The binder covered a patch of strands on the target, a DUF6916 domain-containing protein, where a largely hydrophobic surface was bordered by loops offering polar side chains and backbone groups. All structures and outcomes here were computed rather than measured, with each effect judged from a predicted interface.

Target sequence: MLNNMDSIQAEQNMHIFQLQAFSEHTDTGFDIFYGDQSVGALQLLSANPAPGSTDSRHFSLIFSGQPTPHLPQCTYHFVHAMLGRFDLFIVPIGPDRQTGQMLYEAIINQ

Starting design, a 70-residue minibinder: MKLYEFEGLPHEELEKEIKKDYDILKESGYEDDYQVLVKDKETGIYYIVYYRVDEDGNIVGIIVQPFIIQ

The binder's Y30 lay against target H70, M102 and the stretch from P92 to P95. Binder Y50 covered target F89 and V91, while binder F67 sat among target A50, H58, I107 and N109. Binder K26 and Q35 made polar contacts with target E105. Each variant was built on the best design so far and compared with it. Below, residues belong to the binder unless marked as the target's.

The first variant combined Y30W and L37A and was predicted to bind much more weakly. Y30 had made broad contact, including a backbone hydrogen bond with target P92, and L37 had rested on target P51. The variant could not be placed reliably. A larger ring may have fitted poorly, or alanine may have left a gap.

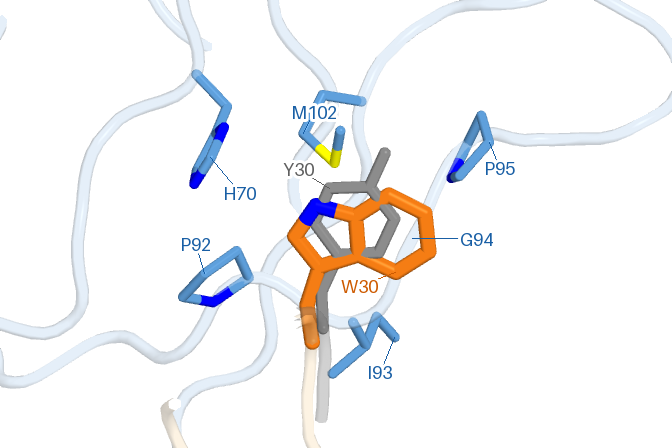
Y30W beside target H70, P92 to P95 and M102, with the old side chain gray, the new one orange and target residues blue. The close-ups each come from a single predicted structure, whose polar contacts are dashed; the text goes by what most predictions agree on, which may be fewer bonds.

D33I with R52M was expected to hurt greatly. D33, on the second strand, had hydrogen-bonded to the backbone of target Q73 and touched target P92, while R52 had only grazed target P72 and Q73. No dependable binding arrangement emerged. Isoleucine's side chain cannot make that hydrogen bond, though either edit could have contributed.

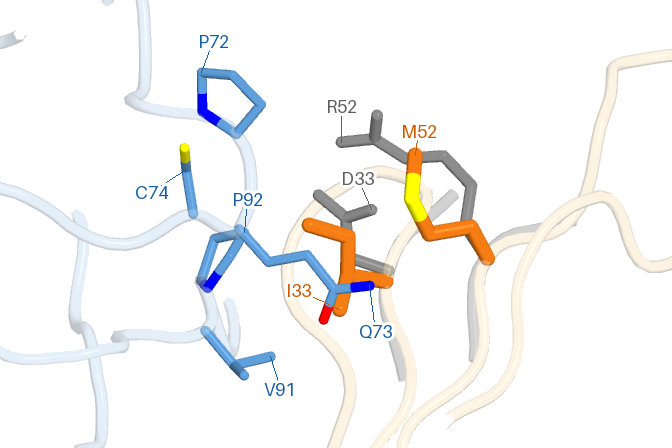
D33I and R52M near target P72, Q73 and P92.

With D33L alone, the modelled interaction became much weaker, and the binder's position was uncertain. Leucine resembles aspartate in shape but lacks its carboxylate, which suggested that the bond to the target's Q73 backbone mattered more than filling the space.

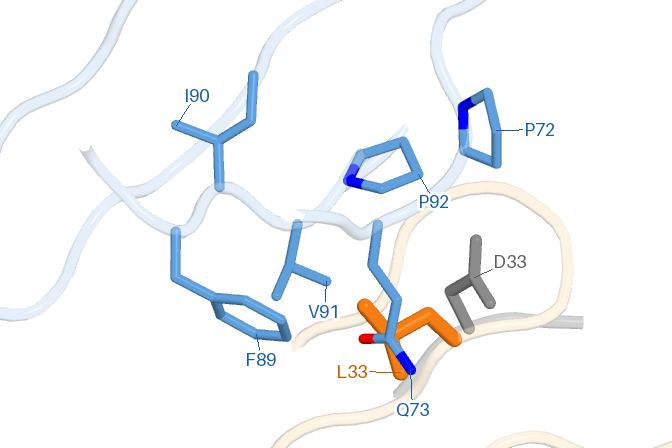
D33L near target Q73, V91 and P92.

P66E and F67K together were predicted to weaken binding sharply. The backbone of P66 had bonded to target N109, and the F67 ring had lain against target H58 and I107. The new contacts could not be trusted, but charged side chains were plausibly a poor match for this partly hydrophobic site.

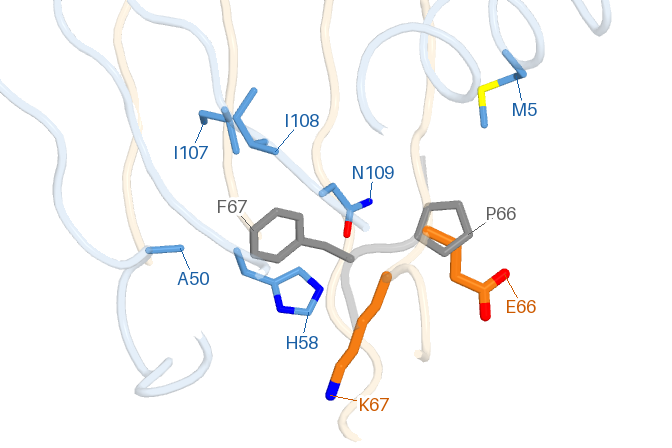
P66E and F67K near target A50, H58, I107 and N109.

A variant carrying E7K, G29F and Y51F was expected to hurt badly. E7 had made no lasting contact, G29 had brushed target P92 to G94, and Y51 had brushed target Q73. With no reliable model of the new complex, these light contacts explained little, although a bulky ring replacing glycine might have disturbed neighbouring Y30.

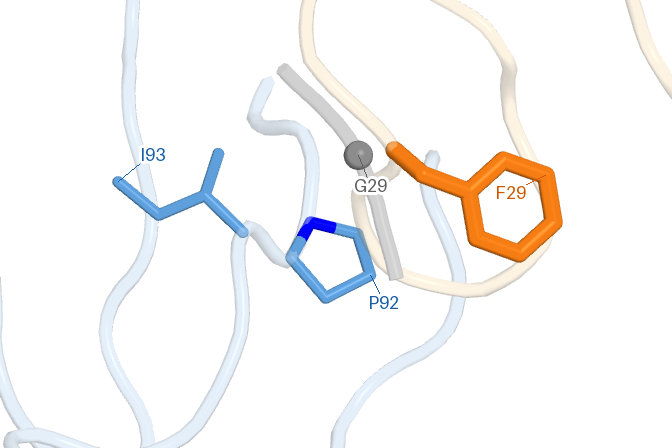
G29F beside target P92 and I93.

Y50F with R52K made the modelled interaction far weaker, leaving no convincing placement. Both edits lay on the third strand, facing target F89 and V91 and target Q73 respectively. They preserved an aromatic ring and a positive charge, so the earlier contacts did not account for so large a loss.

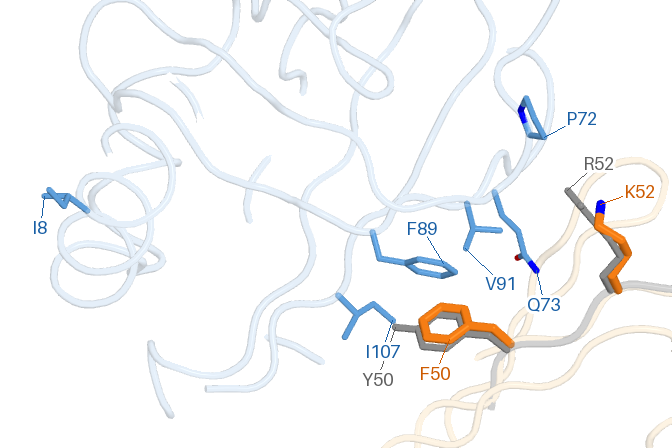
Y50F and R52K near target Q73, F89 and V91.

D33T was predicted to bind much more weakly, with no trustworthy arrangement on the target. Threonine can form hydrogen bonds, but it is shorter than aspartate, uncharged and branched near the backbone. Polarity alone was apparently not enough opposite target Q73.

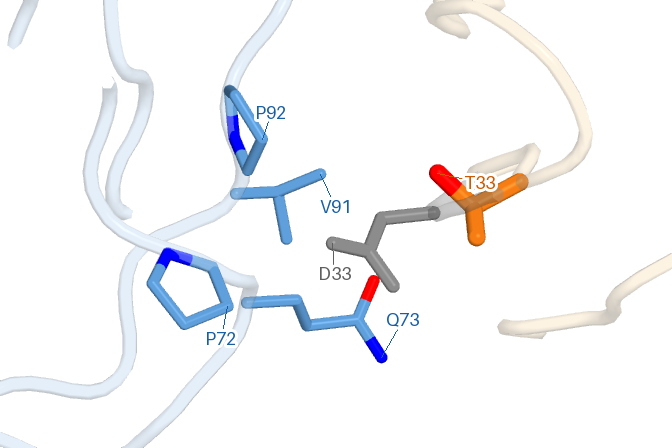
D33T near target P72, Q73 and P92.

Y4E, K26N and D33P together were expected to hurt severely, and the complex was left ill-defined. Y4 had no regular partner, but K26 had formed a salt bridge with target E105, which neutral asparagine could not reproduce. Proline removed the carboxylate facing target Q73 and may also have distorted the second strand.

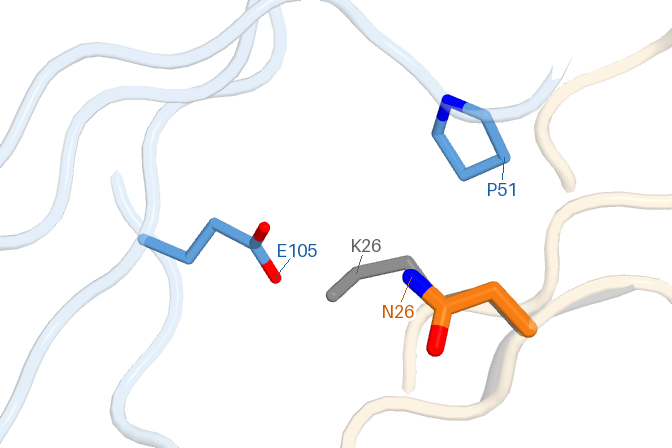
K26N beside target P51 and E105.

P66I, on the fifth strand, was predicted to bind more tightly. Isoleucine kept the backbone hydrogen bond that proline had made to target N109, so the contacts did not explain the gain. One possibility is that isoleucine, which favors extended backbones, supported the strand better. P66I was carried forward.

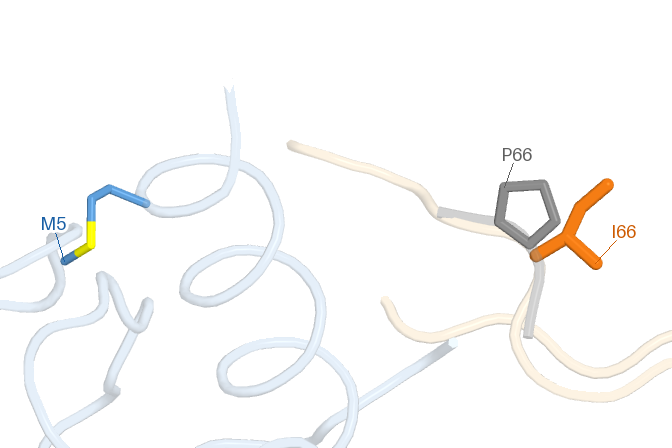
P66I near target M5.

Adding F67Y and I68N in the binder's tail strengthened the modelled interaction. Y67 retained the ring's contacts with target A50, H58, I107 and N109. Where I68 had leaned on target H58, N68 bonded to it through its own backbone. Elsewhere, Q35 reached target I107 and I69 reached target H58. A more polar tail may have suited this edge of the patch, and both edits were kept.

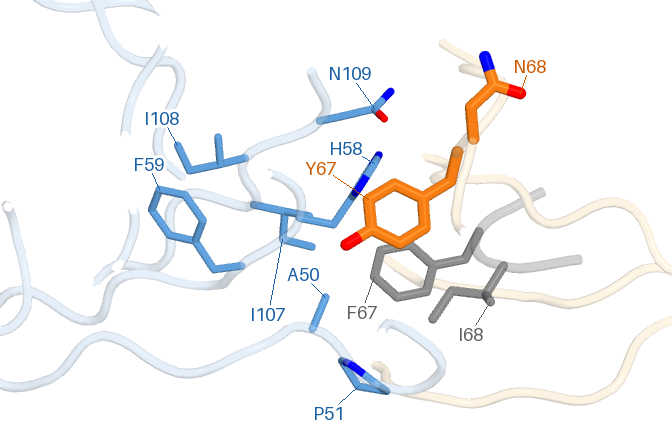
F67Y and I68N among target A50, H58, I107 and N109.

Y4F with Q65N was predicted to bind far more weakly than the best design so far. Position 4 had no lasting contact before or after. Shortening Q65 removed a faint touch on target N109, and D33 lost a hydrogen bond to target Q73. The binder may have shifted, but these small changes hardly explained the size of the drop.

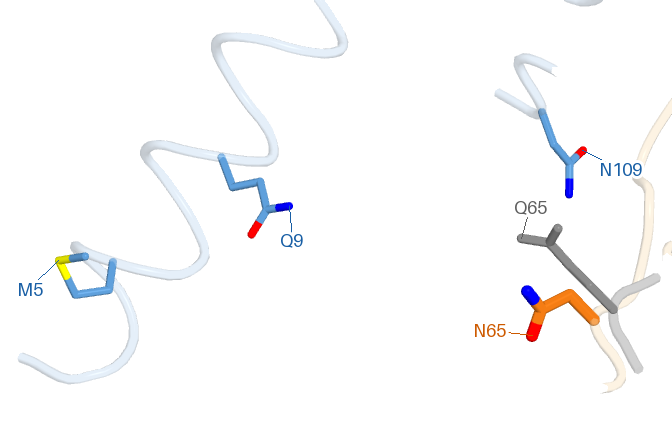
Q65N near target M5, Q9 and N109.

Y50D was expected to hurt. Aspartate still touched target F89 but no longer reached target V91. Although I63 gained contact with target F89, S28 left target I93, and hydrogen bonds from D33 to target Q73 and from Q35 to target E105 disappeared. A short, charged side chain probably covered this hydrophobic surface poorly and unsettled the surrounding contacts.

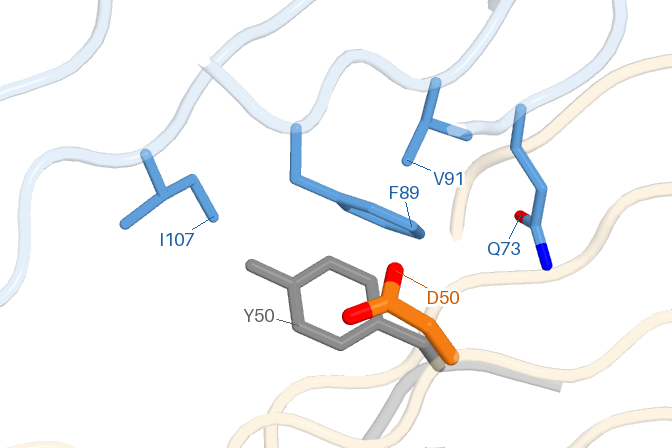
Y50D near target Q73, F89, V91 and I107.

With D33M, Y34F and L37M, the modelled interaction grew much weaker and no clear binding position remained. D33 had bonded to target Q73, Y34 had skimmed target Q73 and V91, and L37 had met target P51. Losing the aspartate was a likely cause, given the earlier single edits there, though this variant did not isolate it.

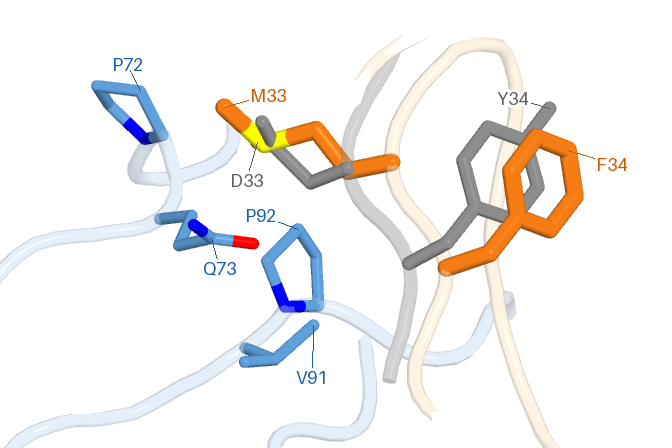
D33M and Y34F near target Q73, V91 and P92.

L37I with Q70N was expected to help. On the second strand, position 37 exchanged its contact with target P51 for one with target I107. At the chain's end, Q70 had only grazed target G52, T54 and D55, whereas the N70 backbone hydrogen-bonded to target T54. Either the new hydrophobic contact or a better-seated tail could have been responsible, and both edits joined the best design so far.

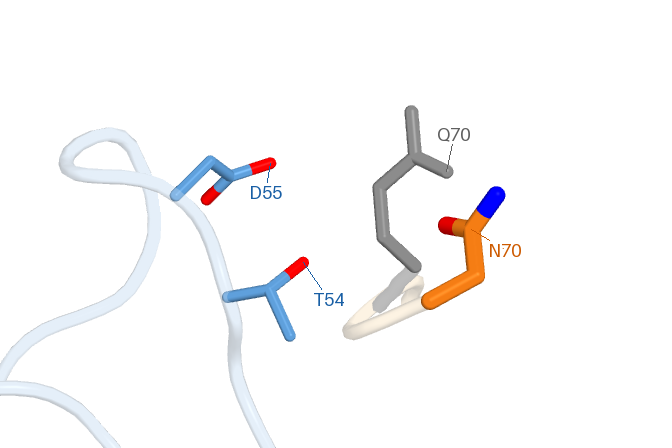
Q70N beside target T54 and D55.

K26Y, S28A and Y34H together were predicted to tighten binding. On the first strand, Y26 replaced the salt bridge to target E105 with a hydrogen bond and lay against target P51 and I107. Tyrosine plausibly suited this mixed site by offering both a ring and a hydroxyl. A28 kept serine's contact with target I93, and H34 made a backbone hydrogen bond to target Q73, which Y34 had scarcely touched.

Further away, I63 met target F89, Y67 bonded to the backbone of target P51, and N68 bonded to target N109. In exchange, D33 lost a hydrogen bond to target Q73 while keeping the one to its backbone, I37 left target I107, and I48 left target N109. All three edits were retained, their separate contributions unknown.

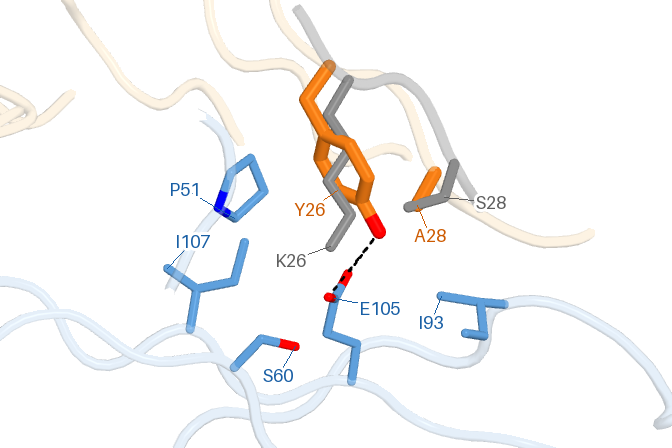
K26Y and S28A among target P51, I93, E105 and I107.

R52Q with Y67L was predicted to bind much more weakly, and the variant could not be positioned with confidence. R52 had rested on target Q73, while Y67 had touched target N109 and bonded to the backbone of target P51. Leucine offers neither a ring nor a hydroxyl, a plausible cost, although losing the arginine may also have mattered.

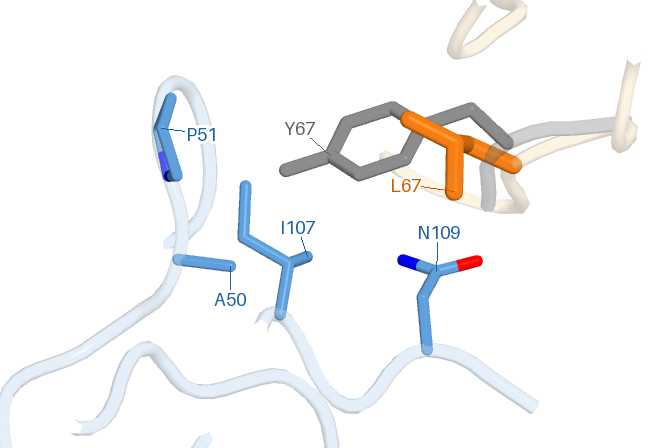
Y67L near target A50, P51, I107 and N109.

The best design overall carried K26Y, S28A, Y34H, L37I, P66I, F67Y, I68N and Q70N. Its interface was modelled with confidence, and it was predicted to bind far more tightly than the starting design.

Final sequence: MKLYEFEGLPHEELEKEIKKDYDILYEAGYEDDHQVIVKDKETGIYYIVYYRVDEDGNIVGIIVQIYNIN

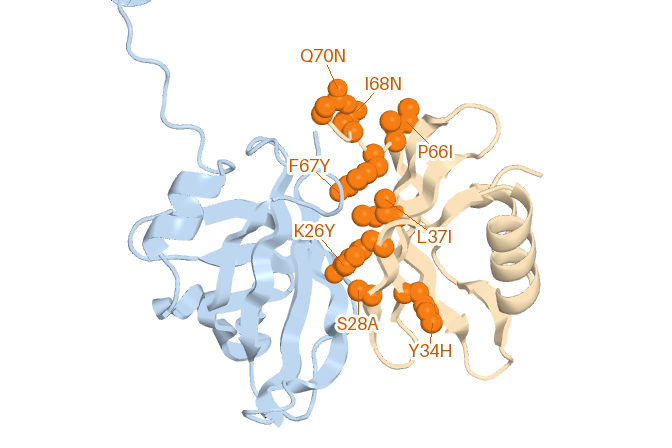
The final complex, with the target pale blue, the binder pale orange and side chains that differ from the start as orange spheres.

The predictions favored a binder that laid aromatic and hydrophobic side chains over the target's strands: Y30 along target P92 to P95, Y50 over target F89 and V91, and Y26 against target P51 and I107. Polar contacts complemented this cover, with Y26 and Q35 bonding to target E105 and aspartate at position 33 bonding to the backbone of target Q73. Near the chain's end, they favored isoleucine over proline at 66, an aromatic ring at 67, and a tail that hydrogen-bonded to the target's loops, in the final model at target S53, R57, N109 and Q110.

The clearest things to avoid were replacing D33 and putting a short, charged residue at 50. Variants that altered Y30, replaced R52, shortened Q65 or removed the ring at 67 were also predicted to bind much more weakly, but each carried other edits, so those warnings were less certain.